Nanobody design against Mediator subunit 31 from Tilletia

The target is subunit 31 of Mediator, the complex that links gene regulators to RNA polymerase II, from the fungus Tilletia.

Target sequence: MSAPLPLPLPASSPTPPTPAEREANQTRFSTELEFVSALSSPAYLASLAQRGVLHDARFVRYLHYLAQHWRTPEYARFVRYPAGLTMLGYLLEEDFRGAVGAEGWEEMARNKMVGHWATWRTASSSS

Starting nanobody: QVQLVETGGGLVQPGGSLRLSCTASGFTFSGRFVTWYRQAPGKQRELVAVIFGIDDGTNYTDSVRGRFTISRDNTKNMVYLQMNSLKPEDTAVYYCNVNSLGSWGQGTQVTVSS

Structure prediction before any mutation:
Amino acid sequence: MSAPLPLPLPASSPTPPTPAEREANQTRFSTELEFVSALSSPAYLASLAQRGVLHDARFVRYLHYLAQHWRTPEYARFVRYPAGLTMLGYLLEEDFRGAVGAEGWEEMARNKMVGHWATWRTASSSS
Amino acid sequence: QVQLVETGGGLVQPGGSLRLSCTASGFTFSGRFVTWYRQAPGKQRELVAVIFGIDDGTNYTDSVRGRFTISRDNTKNMVYLQMNSLKPEDTAVYYCNVNSLGSWGQGTQVTVSS
Repeated sequence: MSAPLPLPLPASSPTPPTPAEREANQTRFSTELEFVSALSSPAYLASLAQRGVLHDARFVRYLHYLAQHWRTPEYARFVRYPAGLTMLGYLLEEDFRGAVGAEGWEEMARNKMVGHWATWRTASSSS
Repeated sequence: QVQLVETGGGLVQPGGSLRLSCTASGFTFSGRFVTWYRQAPGKQRELVAVIFGIDDGTNYTDSVRGRFTISRDNTKNMVYLQMNSLKPEDTAVYYCNVNSLGSWGQGTQVTVSS
């Protein structure tokens, strides 16, 4: 995580971050960006569902944490594939998490996510 | 007490149409992700169609795309599955589902036979 961290590091003093703190922040930013970007992959989402991760309360809390920051303009501009941000929003809903990994879901998601992203961007450009 | 009830199934000839309805008591469909599943004898229950709560977008499996249409009527608190150009391989029990409810209705039988 190289982006500023407005949340996890409460400032108990106004000292500048150490080099180690700065490196850790950059690593966290990169890890979160990679994860958010991976959410655009239906196969990856299906694998999360198969491992039971989507029902783990700690993981769901992590999704909410990511949504608070990565769906804002300040962070979203770094996400290469906006489909990952769209999927992050859907994953906040328990009803959607329950359907991920069901028989036929990966095929359906592969067709719609690619088409939805392409259609959304194409329609915005054309109109 | 929350229940989902599927209706509208029946026996129909190949090429025919049916409209399935999903009604709910103790629950509202507005803003919710809703799915239709189907299960043929001896097979796994599979997704057929979805409608997203966030943007009312829809999606379908390839086997039904272009033939089936999912929709929601928030004023009637109903979700529908319009099924056109039915084929024998569409024969199954059809279920609507909202995963957070934790239970399934009895479904509605659709049989496509000449």

The site spans helical target residues, including Y90, D95, F96 and M108, and the loops around E103 and N111. The nanobody meets it with all three CDR loops and part of its framework. Numbering is sequential along each chain and follows no antibody scheme. Every structure and effect here comes from comparing computed models, and nothing is measured. Each candidate alters the nanobody and is compared with the working design, the best so far.

Candidate 1. I to L at position 54, with S to T at position 100, decreases predicted affinity. In the starting design, I54 in CDR2 rests against target Y90, and S100 in CDR3 hydrogen-bonds to target D95 through both backbone and side chain. Both changes are conservative, yet the model cannot place this candidate reliably, and neither can be blamed alone.

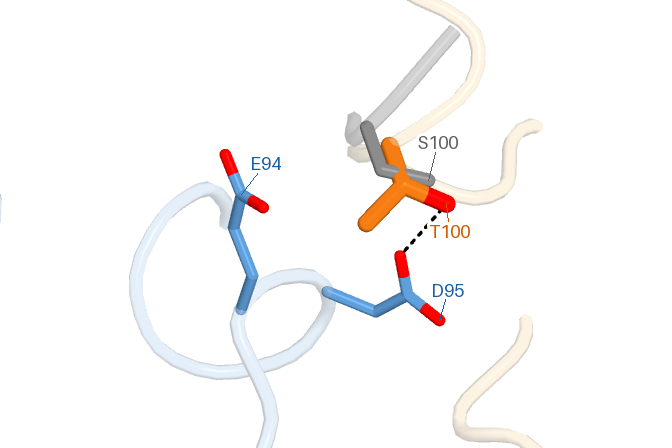
S to T at position 100 beside target E94 and D95, with the old side chain gray, the new one orange and target residues blue. Only one of the repeated predictions is pictured each time, with dashes for its possible hydrogen bonds; the text follows the consensus of the predictions, so the two can differ.

Candidate 2. With S to K at position 100, the nanobody is less likely to bind, by the model. Lysine might seem a good partner for target D95, but no dependable pose emerges. The short serine hydroxyl probably reaches that carboxylate in a way a long, flexible amine cannot.

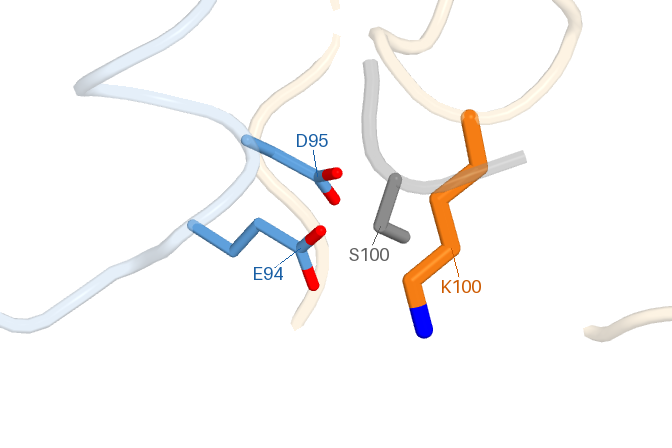
S to K at position 100, with target E94 and D95.

Candidate 3. N to H at position 99 increases predicted affinity greatly. This CDR3 residue keeps its backbone hydrogen bond to target D95 and its packing on D95 and G98, while the larger ring also reaches target E94. Farther away, nanobody T58 and Y60 gain backbone hydrogen bonds to target V114 and N111, and nanobody N59 meets target M113. Histidine may therefore help seat the whole interface. H99 enters the working design.

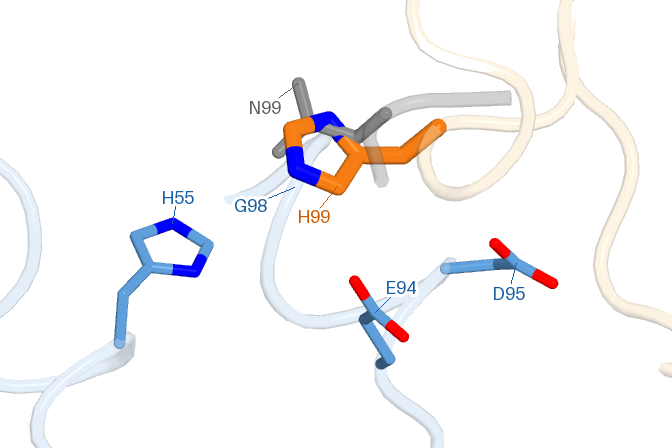
N to H at position 99, with target H55, E94, D95 and G98.

Candidate 4. Predicted affinity falls sharply with F to G at position 33. The CDR1 phenylalanine lies against target D95, F96 and A99, and without it the model finds no settled arrangement. Glycine presumably leaves that largely nonpolar patch uncovered and loosens the loop.

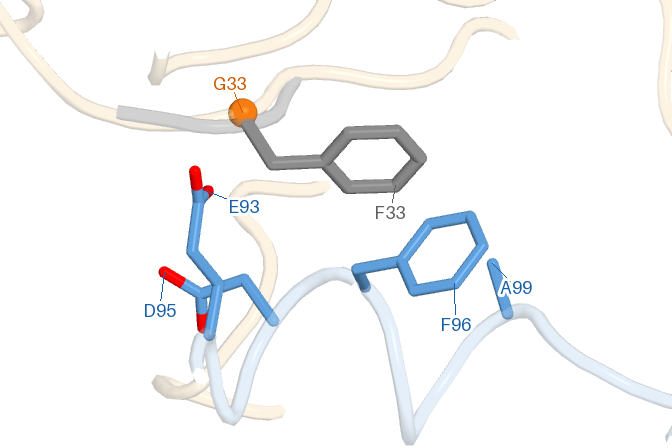
F to G at position 33, overlaid on the earlier pose, with target D95, F96 and A99.

Candidate 5. V to H at position 50 and S to G at position 100 together make binding much less likely, by the model. The pose becomes uncertain. Histidine puts a polar ring where valine touches the nonpolar target M108, and glycine removes the hydroxyl that bonds to target D95. Either could be responsible.

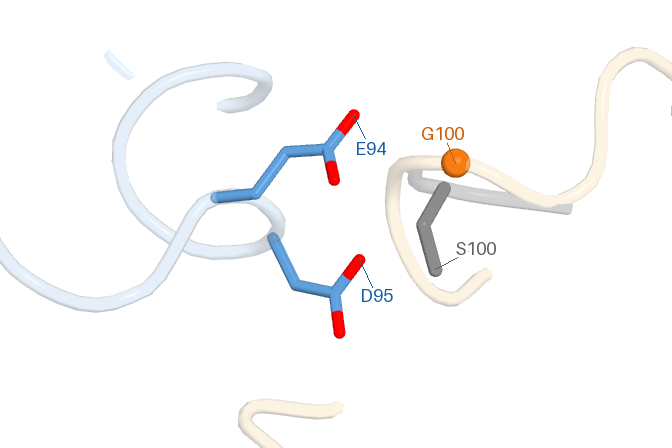
S to G at position 100, overlaid on the earlier pose, with target E94 and D95.

Candidate 6. F to I at position 33 brings a large decrease in predicted affinity, with no trustworthy placement. Isoleucine is hydrophobic, but it is shorter and branched. The patch at target F96 and A99 seems to need phenylalanine's shape as well as its nonpolar character.

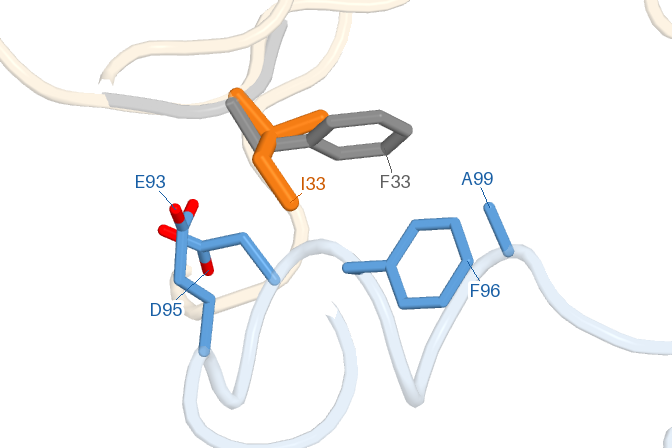
I in place of F at position 33, overlaid on the earlier pose, with target D95, F96 and A99.

Candidate 7. Combining R to Y at position 32 with I to W at position 54 lowers predicted affinity steeply. The model no longer docks the nanobody with confidence. Tyrosine cannot form the salt bridge that R32 in CDR1 makes with target D95, and tryptophan may crowd target Y90, though their effects cannot be separated.

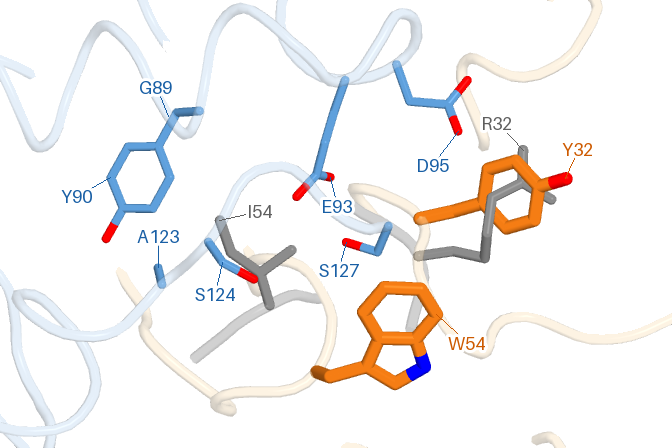
I to W at position 54 and R to Y at position 32, overlaid on the earlier pose, with target Y90, E93 and D95.

Candidate 8. After G to I at position 53, the nanobody is far less likely to bind, by the model, and its position is unresolved. G53 has no consistent contact with the target, so contacts do not explain this. CDR2 may need glycine's backbone freedom to present the neighboring F52 and I54.

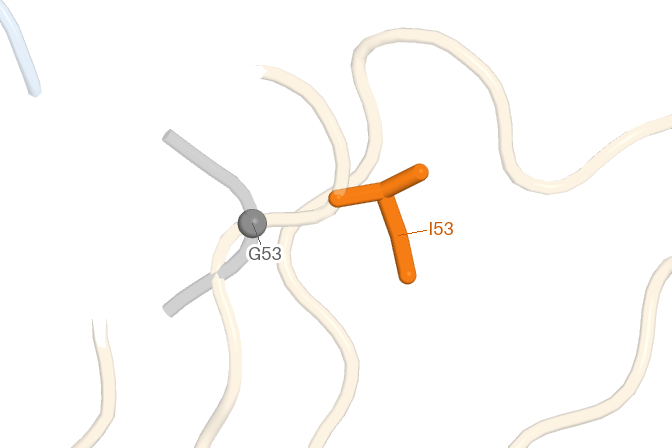
G to I at position 53, with no target residue close enough to draw.

Candidate 9. F to Y at position 33 decreases predicted affinity markedly. Only a hydroxyl is added, yet no reliable complex results. It may be crowded, or buried without a partner, near target F96 and A99. Together with glycine and isoleucine, this suggests a close fit to phenylalanine.

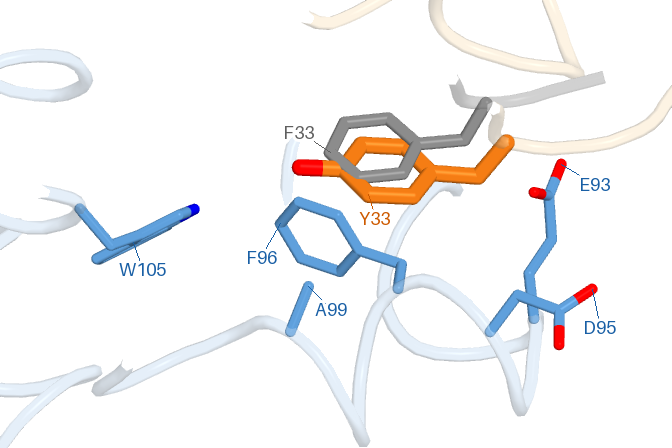
F to Y at position 33, with target D95, F96, A99 and W105.

Candidate 10. Predicted affinity increases with G to A at position 57. Glycine only grazes target M113 and V114, whereas alanine packs against target H116. Nearby, nanobody D55 gains a hydrogen bond to that histidine, and I54 reaches target E93. The methyl group plausibly adds contact and steadies CDR2. A57 joins H99 in the working design.

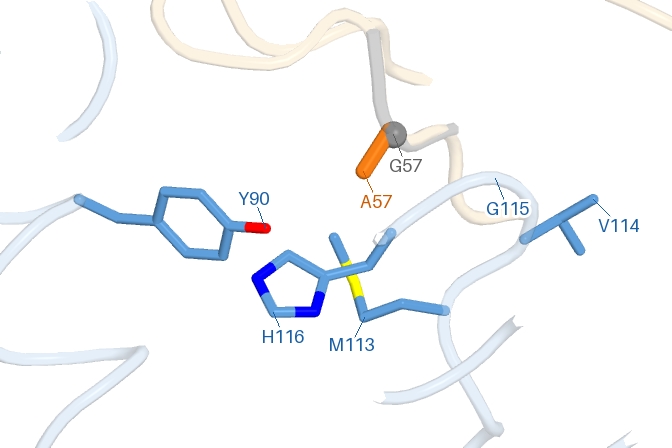
G to A at position 57, with target M113, V114, G115 and H116.

Candidate 11. R to W at position 32 makes binding far less likely, by the model, which yields no convincing pose. Tryptophan offers bulk but no positive charge, so the likely cost is the salt bridge to target D95.

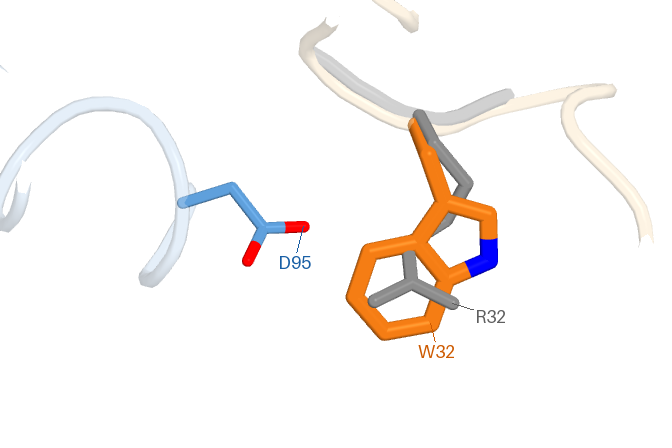
R to W at position 32, overlaid on the earlier pose, with target D95.

Candidate 12. D to G at position 55, paired with N to D at position 59, causes a large drop in predicted affinity. In the working design, D55 hydrogen-bonds to target Y90 and H116, while N59 bonds to the backbone of target M108 and N111. Glycine has no side chain to offer, and aspartate cannot donate hydrogen bonds as the asparagine amide does. Either loss could explain why the model fails to settle on a pose.

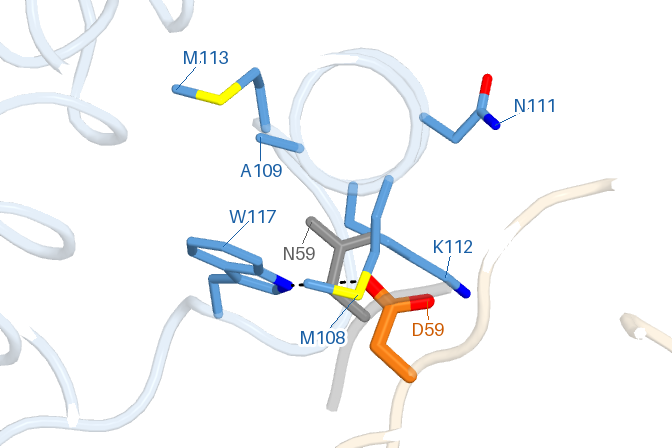
N to D at position 59, with target M108, N111, K112 and M113.

Candidate 13. F to G at position 52, with H back to N at position 99, decreases predicted affinity. F52 packs against target Y90, F96 and M113, and glycine keeps no stable contact. Nanobody I54 also leaves target Y90, while D55 and A57 lose target H116. N99 touches target D95 and G98 just as histidine does here. The missing ring is a plausible cause, but the reversal of an earlier gain may contribute.

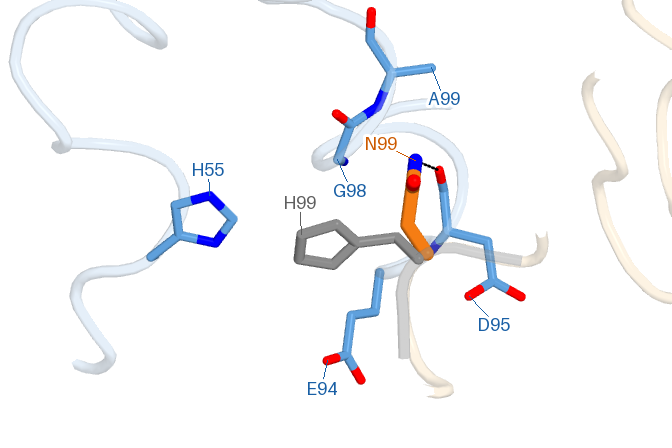
H to N at position 99, with target E94, D95, G98 and A99.

Candidate 14. F to L at position 52 reduces predicted affinity substantially. Leucine still touches target Y90 and M113 but misses F96. Nanobody D55 also loses its hold on target Y90, and framework Y37 parts from target A102. Reaching F96 may matter, although the contacts do not explain why leucine fares worse than the preceding glycine candidate.

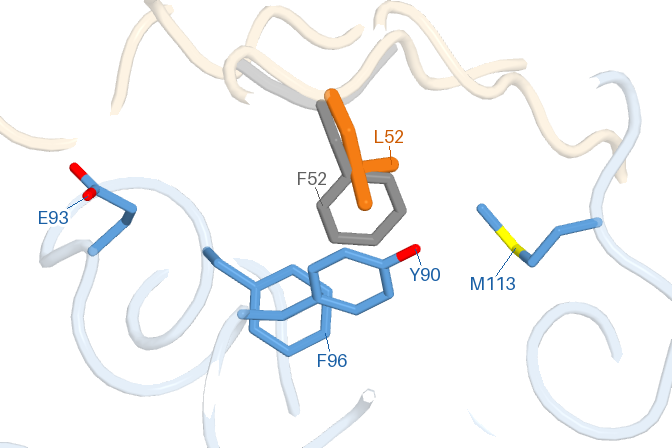
F to L at position 52, with target Y90, F96 and M113.

Candidate 15. I to R at position 54 leaves predicted affinity about the same. Arginine keeps the packing on target Y90 and E93, adds G89, and forms a salt bridge with E93 in place of a backbone hydrogen bond. However, it approaches the positive target R71, and nanobody D55 and A57 lose target H116. Gains and losses appear to cancel, and the working design keeps I54.

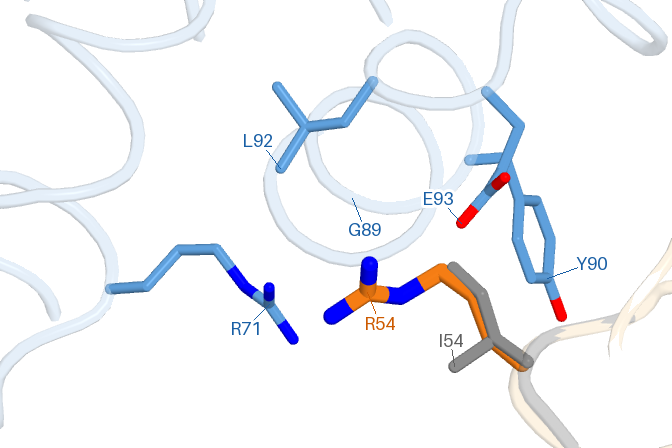
I to R at position 54, with target R71, G89, Y90 and E93.

Candidate 16. With F to M at position 52 and A to K at position 57, the nanobody is more likely to bind, by the model. Methionine, long and flexible, preserves the packing on target Y90, F96 and M113. Position 57 shifts its contact from target H116 to M113, probably through lysine's nonpolar stem. Nanobody D55 loses its bond to target H116, so that bond appears dispensable. Neither change can be credited alone, and both enter the working design.

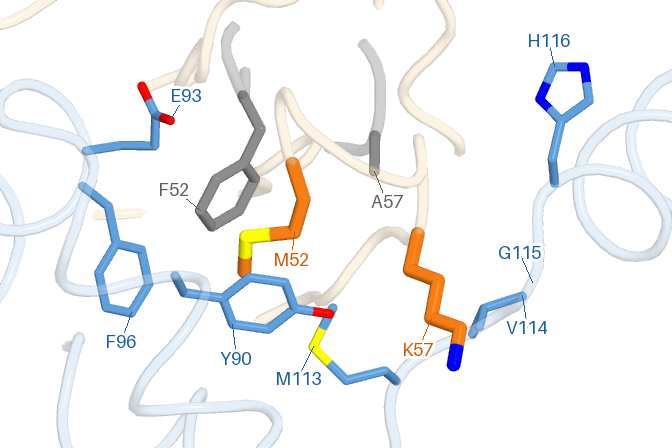
F to M at position 52 and A to K at position 57, with target Y90, F96, M113 and H116.

Candidate 17. R to E at position 32 sends predicted affinity down sharply, and the model loses any firm placement. A negative side chain now replaces the salt-bridge partner of target D95 and would be expected to repel it. Tyrosine and tryptophan also lack the positive charge, which suggests a common cause.

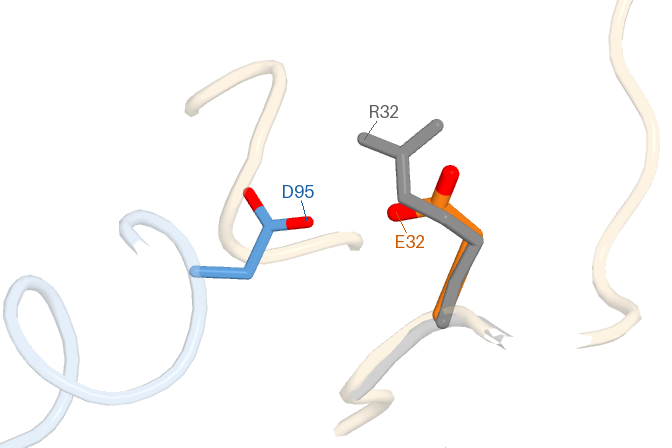
R to E at position 32, overlaid on the earlier pose, with target D95.

Candidate 18. T to W at position 58 leaves the nanobody much less likely to bind, by the model. T58 forms a backbone-to-backbone hydrogen bond with target V114, whereas tryptophan loses it and only brushes target K112. In the framework, R65 loses its bond to the backbone of target K112, and L47 trades target G104 for M108. The bulky ring probably pushes the two backbones out of alignment.

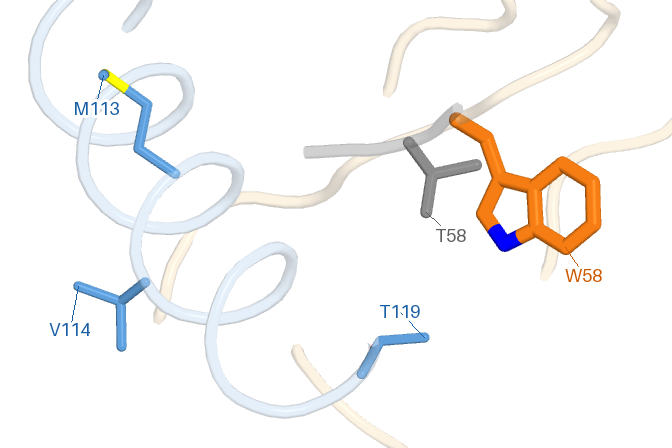
T to W at position 58, with target M113, V114 and T119.

The best design overall is candidate 16, which carries M52, K57 and H99. Its modelled interface is confident, and its predicted affinity is far above that of the start.

Final nanobody: QVQLVETGGGLVQPGGSLRLSCTASGFTFSGRFVTWYRQAPGKQRELVAVIMGIDDKTNYTDSVRGRFTISRDNTKNMVYLQMNSLKPEDTAVYYCNVHSLGSWGQGTQVTVSS

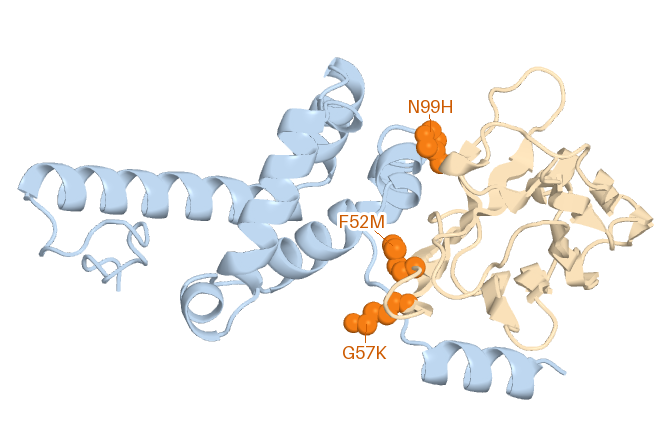
The final complex, with the target pale blue, the nanobody pale orange and side chains that differ from the start as orange spheres.

Around target D95, the predictions favor positive R32, the small hydroxyl of S100, and histidine over asparagine at position 99. The nonpolar surface of the target calls for phenylalanine at position 33 and a side chain at position 52 that spans target Y90, F96 and M113, either phenylalanine or methionine alongside K57. Along the target loop from N111 to V114, the favored designs keep hydrogen bonds from nanobody T58, N59 and Y60. Nanobody V50 on target M108 and D55 on target Y90 also persist, though neither is tested alone.

There is some freedom at position 54, which accepts arginine, and at position 57, where alanine improves on glycine and lysine appears in the best design. The predictions argue against removing or reversing the charge at 32, reshaping F33, putting leucine at 52 or lysine at 100, and adding bulk at 53 or 58.